How can a small helical protein settle onto a surface where nonpolar side chains, hydrogen-bonding groups and charges lie side by side? Covering such a site strips water from all of them, and any polar group that gets buried needs a new partner. The target here is restriction endonuclease subunit S from Limosilactobacillus, possibly a single domain of it.

Target sequence: MNISNVDKWRKVKISDLFQVGTGYRLTKKQRKSGDVPFVSSSKFENGIVDDISNPDNLTLCKPNTITVSMKGSIIALYHDQPYLCSESVAVLTPRTYIHPQELKFIATVITYLIRDFDYFNQLNQRKVRELCIYIPYTSYGERDYGLMCEIVNDLTDKADQHLEFMDGIGWL

Starting design, a 73-residue minibinder with three helices: MMSIVELFLKVLKEALEEIKKDGEVDAEKLLKKAYIIFKKRKPSEKEAKRFLNMYRYVLLAIEVQEILFKKEN

Co-folded model of the target and the binder:
Amino acid sequence: MNISNVDKWRKVKISDLFQVGTGYRLTKKQRKSGDVPFVSSSKFENGIVDDISNPDNLTLCKPNTITVSMKGSIIALYHDQPYLCSESVAVLTPRTYIHPQELKFIATVITYLIRDFDYFNQLNQRKVRELCIYIPYTSYGERDYGLMCEIVNDLTDKADQHLEFMDGIGWL
Amino acid sequence: MMSIVELFLKVLKEALEEIKKDGEVDAEKLLKKAYIIFKKRKPSEKEAKRFLNMYRYVLLAIEVQEILFKKEN
Repeated sequence: MNISNVDKWRKVKISDLFQVGTGYRLTKKQRKSGDVPFVSSSKFENGIVDDISNPDNLTLCKPNTITVSMKGSIIALYHDQPYLCSESVAVLTPRTYIHPQELKFIATVITYLIRDFDYFNQLNQRKVRELCIYIPYTSYGERDYGLMCEIVNDLTDKADQHLEFMDGIGWL
Repeated sequence: MMSIVELFLKVLKEALEEIKKDGEVDAEKLLKKAYIIFKKRKPSEKEAKRFLNMYRYVLLAIEVQEILFKKEN
């Protein structure tokens, strides 16, 4: 993987790439067991705190979007399946098509940039919209999908190889 | 405040140190121990899969953070 030209990465405002929304206020009592992932501030399960039913037919957040936890565990996460989420979660919906591998990369960049928000310096939708990220661009002024995809695929493969090597039995 | 990435890595280190005391290290033992440290219970199959995906995400995030840190400095 060649990342030698980081200085050619360009600054892009989140609101230029994404429309920013939020989820629904659903208390623990209101959440009944079901098949819909509910995203809030879980630390280690891709933000998912419950799997719930949707008897009121609330509009699900679309796949290929990014959630940004604005309270609790401050993290940005990519989602490949439909979900519901808390009103304390910002939902970043691409304004135009952005490839899933680009979205995975962008989510990690956002996570780095929001690392210092906490209870005393809280994140909100306005701050999310105004956030500027650095991502690779081609010499033609377009997002460099090829480089972002290469980085994501290479690191995903390394993670899987590391886990398989440690398992010793090919467990995935 | 410790970032979620830093917290994840701290817990993996703690799990590794505990497993080394008891013998052979493998990925299944490591991830299960790390989950128990965080959640104080064993994972379901669905929870284990989500935790594995978070492990993959954390490794990706570490590498991207390394790149971005160098750019800032």

All structures and binding changes here are computed rather than measured, and reflect how a predictive model judges each mutant's interface. Each mutant is made from, and compared with, the best design so far, called the reference. The starting design is the first reference.

Q: Binder Q65, on helix 3, rests against target Y112. What does Q65M do?

A: It is predicted to boost binding greatly, and this mutant becomes the reference. M65 still lies on Y112, but the binder shifts. Binder L9 now meets target S73 and I75, and binder L16 reaches target R115, while binder I4 leaves target K43 and I75, and binder A27 leaves target L163. Methionine probably suits an aromatic neighbour better than a polar amide does, though the benefit may also come from the wider rearrangement.

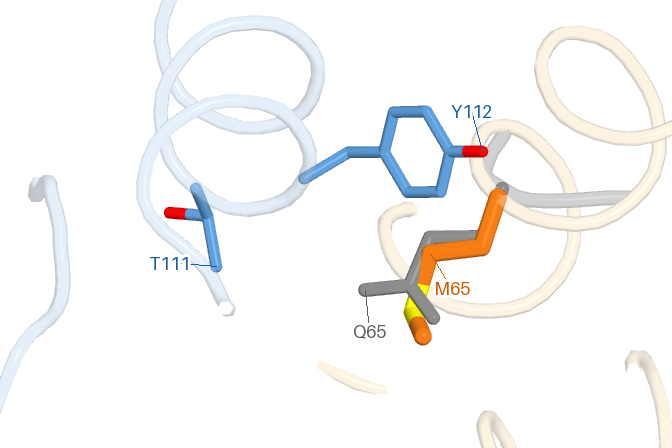
Q65M is shown with the old side chain in gray, the new one in orange, and target T111 and Y112 in blue. Throughout, dashed lines are the polar contacts of just the one model drawn; the description keeps to bonds found in a majority of the models.

Q: On helix 2, binder K39 forms a salt bridge with target D167. On helix 3, binder L59 touches target K158 and A159. How do K39M and L59I fare together?

A: The pair is predicted to diminish binding sharply, and the binder can no longer be placed reliably. Methionine cannot form the salt bridge, and isoleucine branches closer to the backbone than leucine. Either could be responsible, and neither is kept.

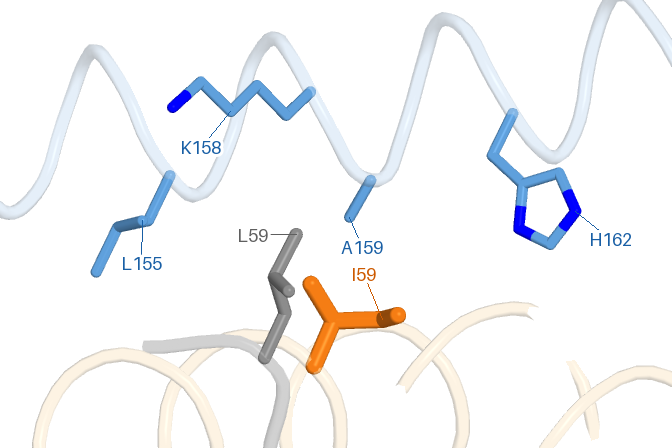
L59I appears with target L155, K158, A159 and H162.

Q: Late in helix 3, binder I67 contacts target I3, V6 and W9, and binder L68 contacts target W9, V109 and Y112. What follows from I67T with L68F?

A: Predicted binding is greatly diminished, with no dependable arrangement of the complex. Threonine brings a hydroxyl to a nonpolar patch, and phenylalanine may crowd the target's rings, but their effects cannot be separated.

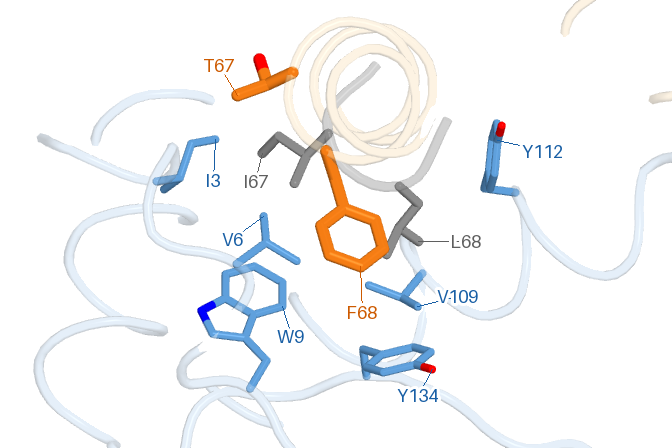
I67T and L68F are drawn with target I3, V6, W9, V109 and Y112.

Q: Binder E6, on helix 1, touches target N46. Binder E72, on helix 3, lies against and hydrogen-bonds to target Y112, and pairs with target R115. What if E6Q and E72Q neutralize both?

A: This mutant is predicted to diminish binding severely, and its position on the target is uncertain. Losing the salt bridge to R115 is a plausible cause, although E6Q may contribute.

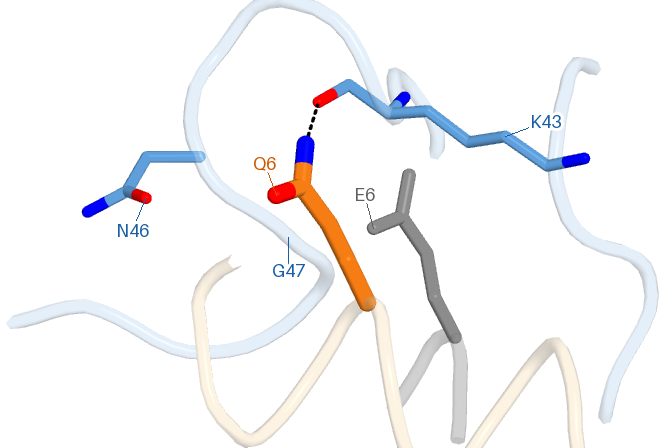
E6Q is shown near target K43, N46 and G47.

Q: K39H changes the binder's partner for target D167, and I67L reshapes the side chain facing target I3, V6 and W9. What is the result?

A: Binding is predicted to diminish greatly, and no trustworthy pose emerges. Histidine, shorter than lysine and mostly neutral, may pair poorly with aspartate, or leucine may fit the patch less well.

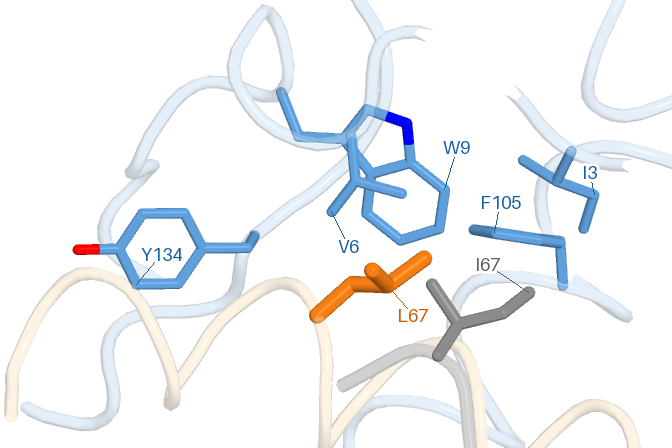
I67L is overlaid on the reference pose beside target I3, V6 and W9.

Q: Binder Y35, on helix 2, covers target L163 and M166 and hydrogen-bonds to D167. Binder L60, on helix 3, sits among target T108, V152 and L155. What do Y35R and L60D do?

A: Together they are predicted to diminish binding heavily, leaving the new contacts unresolved. Both put a charge against largely nonpolar surface, where shedding water is probably costly.

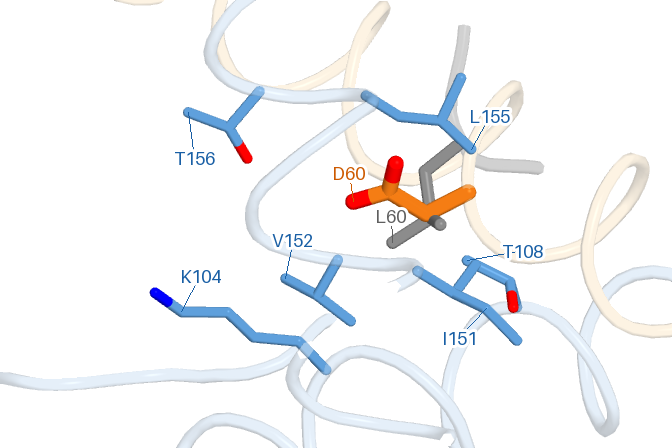
L60D is overlaid on the reference pose with target T108, V152 and L155.

Q: E6R reverses a binder charge beside target N46, while L68A shortens the side chain lying on target W9, V109 and Y112. How does this mutant compare?

A: It shows greatly diminished binding in the prediction and has no well-defined placement. Alanine probably leaves a gap where leucine sat, but the charge reversal cannot be ruled out.

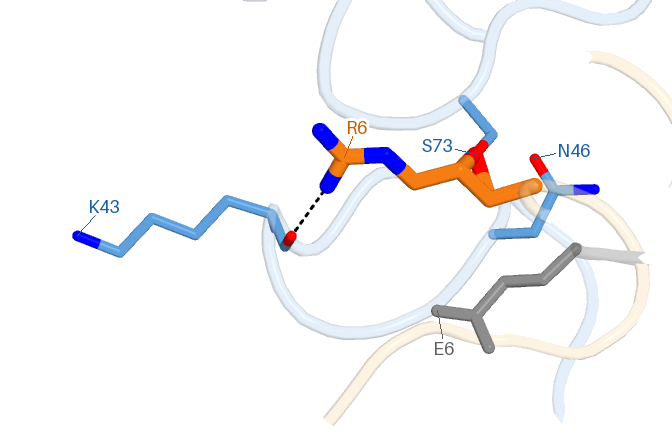
E6R appears with target K43, N46 and S73.

Q: Binder Y57, on helix 3, nestles against target I75, L77, A107 and T108. It also hydrogen-bonds to target T111 and the backbone of A76 and A107. What happens with Y57F?

A: This replacement alone is predicted to diminish binding greatly, and the model finds no convincing pose. Phenylalanine lacks only the hydroxyl, which suggests that tyrosine's hydrogen bonds help to locate the helix.

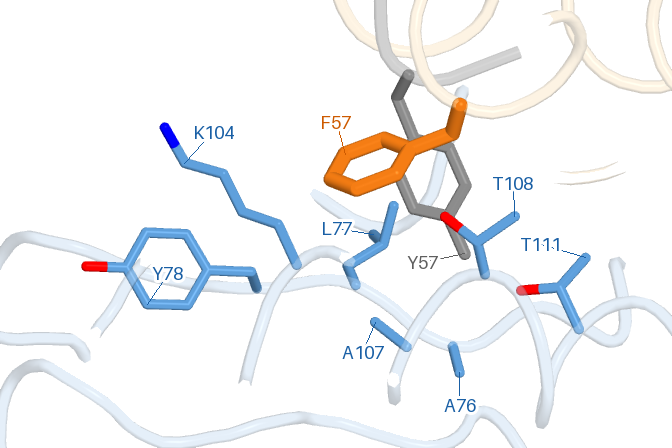
Y57F is drawn with target A76, L77, A107, T108 and T111.

Q: Binder L60 lies against target T108, V152 and L155. What does L60E do on its own?

A: Modelled binding diminishes steeply, with no reliable contacts to inspect. This time the effect belongs to position 60, and the likely reason is that a carboxylate is poorly accommodated among these mostly nonpolar neighbours. The reference still carries only Q65M.

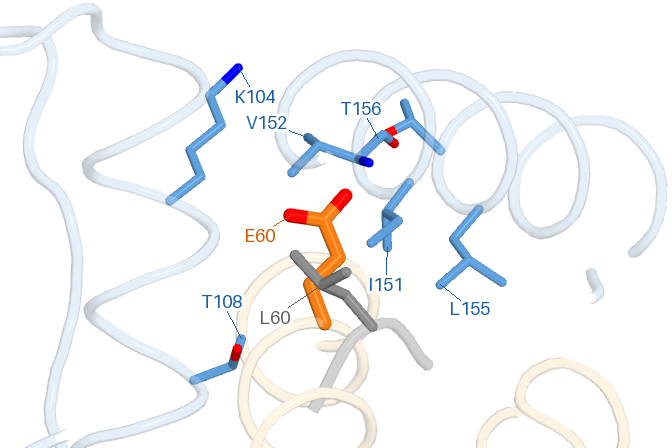
L60E is overlaid on the reference pose among target K104, T108, V152 and L155.

Q: Binder I67 touches target I3, V6 and W9, and binder K71, a turn further along, touches target V6 and Y134. What comes of I67V with K71I?

A: The pair is predicted to boost binding, and both replacements join Q65M in the reference. V67 keeps target I3 and W9 but gives up V6, while I71 holds target V6 and Y134 and adds W9. Elsewhere, binder V5 gains target I75, binder E6 hydrogen-bonds to target S73, and binder L60 reaches target F105, though binder L16 leaves target R115. The new side chains may cover the nonpolar patch better together, but neither can be credited alone.

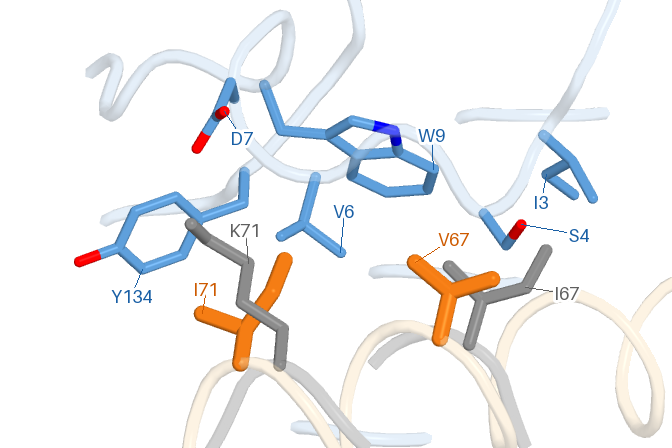
I67V and K71I are shown with target I3, V6, W9 and Y134.

Q: Binder E6 now touches target K43 and hydrogen-bonds to S73, and binder L60 meets target F105, T108, V152 and L155. What about E6D with L60P?

A: These replacements are predicted to diminish binding greatly. D6 retains the glutamate's contacts, whereas P60 keeps only target L155. Binder V5 also loses target I75, and binder Y35 loses target D167. Proline is the likelier cause, since it fills less space and interrupts a helix's backbone hydrogen bonds, but it is not tested alone.

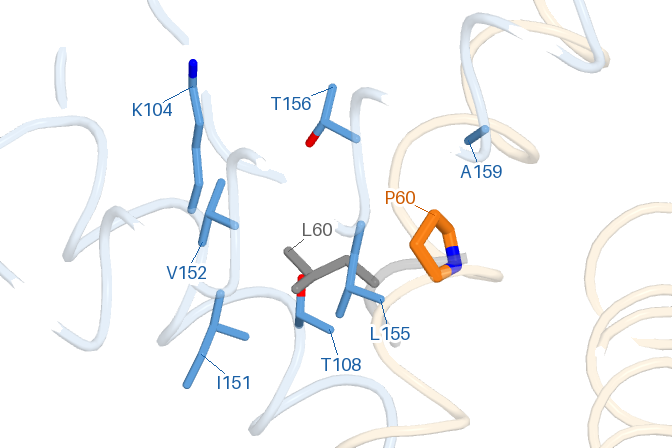
L60P appears with target T108, V152 and L155.

Q: Binder Y57 still lies against target I75, L77, A107 and T108, with hydrogen bonds to A76, A107 and T111. How does Y57Q fare?

A: It is predicted to diminish binding. Q57 abandons those partners to touch target Y78 and hydrogen-bond to its backbone. Contacts shuffle elsewhere too: binder K20 gains a salt bridge to target D116, for example, while binder E6 and Y35 lose their hydrogen bonds to target S73 and D167. Taken with Y57F, this suggests that the site favors a ring and a polar tip together.

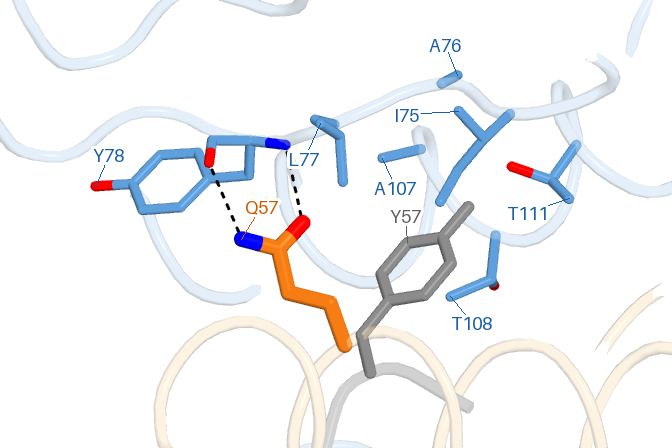
Y57Q is drawn with target A76, L77, Y78, A107 and T111.

Q: On helix 3, binder A48 touches target W171 and binder E63 touches target L155. What is the effect of A48F with E63L?

A: Expected binding is diminished. L63 keeps L155 and adds target I3, but F48 makes no lasting contact with the target. Binder Y35, F38 and I71 also stop packing against target D167, W171 and Y134, respectively. The phenyl ring may be too large for alanine's place, though the pairing leaves this unproven.

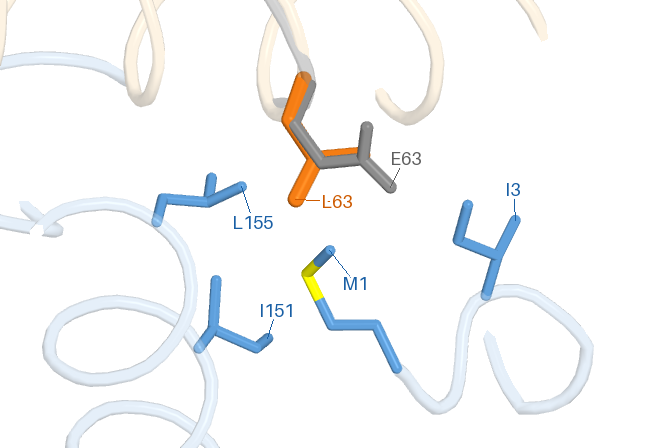
E63L is shown with target M1, I3, I151 and L155.

Q: Also on helix 3, binder V64 sits against target F105, T108 and V109, while binder F69 only grazes target Y112. What do V64E and F69Y bring?

A: They are predicted to diminish binding drastically, and the binder has no settled position. A charge in valine's largely nonpolar seat seems a likelier cause than a hydroxyl at the rim.

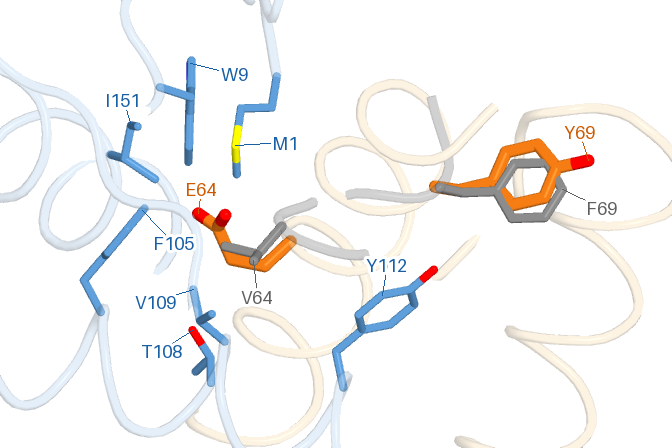
V64E and F69Y appear with target F105, T108, V109 and Y112.

Q: Binder Y55, on helix 3, lies along target A159, H162, L163 and M166 and hydrogen-bonds to H162. Binder L60 contacts target F105, T108, V152 and L155. How does Y55K with L60F turn out?

A: Computed binding is greatly diminished, and the geometry of the complex is uncertain. Lysine probably cannot reproduce tyrosine's broad contact, and phenylalanine, although nonpolar, may overfill leucine's space.

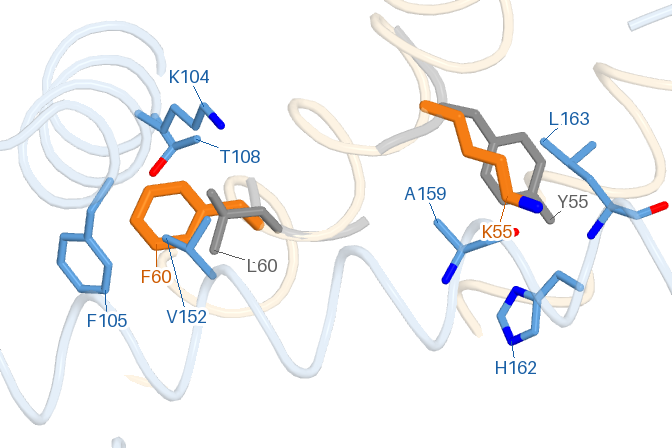
L60F and Y55K are overlaid on the reference pose with target F105, T108, V152, A159, H162 and L163.

Q: Binder K39 pairs with target D167, and binder A61, on helix 3, sits against target T108. What results from K39N with A61R?

A: The mutant is predicted to diminish binding by a wide margin. N39 trades the salt bridge for a hydrogen bond to the backbone of target W171, and R61 touches target T108 and T111. Binder Y35 moves its packing from target D167 to L172, and binder I36 gains target W171, while binder V5 and E6 lose contacts with target I75 and S73. The missing charge pair or arginine's bulk may unsettle the fit.

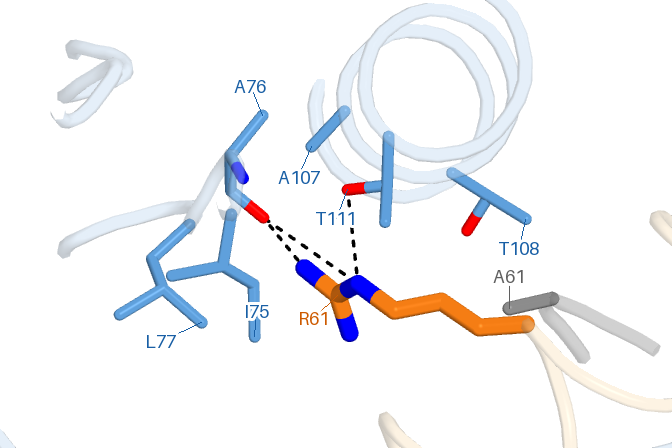
A61R is drawn with target I75, A107, T108 and T111.

The best design overall carries Q65M, I67V and K71I, which together are predicted to boost binding greatly over the start.

Its sequence: MMSIVELFLKVLKEALEEIKKDGEVDAEKLLKKAYIIFKKRKPSEKEAKRFLNMYRYVLLAIEVMEVLFKIEN

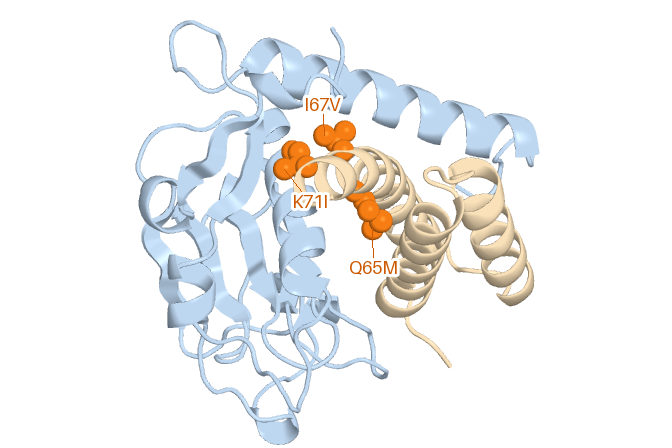
The whole complex is shown with the target in pale blue, the binder in pale orange, and the side chains from Q65M, I67V and K71I as orange spheres.

The predictions favor a binder whose helix 3 lays a closely fitted nonpolar stripe along this target. That means leucine at binder position 60 and valine at 64 around target F105 and T108, methionine at 65 on target Y112, and aliphatic side chains at 67, 68 and 71 around target W9. Binder position 57 favors tyrosine, which supplies both a ring and a hydroxyl. The evidence is cleanest at 57, 60 and 65, where replacements are tested singly.

Around that stripe, the modelled interface uses binder Y35 and Y55 against target L163 and M166, small alanines at binder 48 and 61, and salt bridges from binder K39 to target D167 and from binder E72 to target R115. These look worth keeping, though they are tested only in paired replacements. The predictions argue against negative charge at binder position 60 and against giving up either the ring or the hydroxyl at 57. More tentatively, they disfavor charge at 64, proline within helix 3, a much larger or smaller side chain at 68, and added bulk at 48, 60 or 61.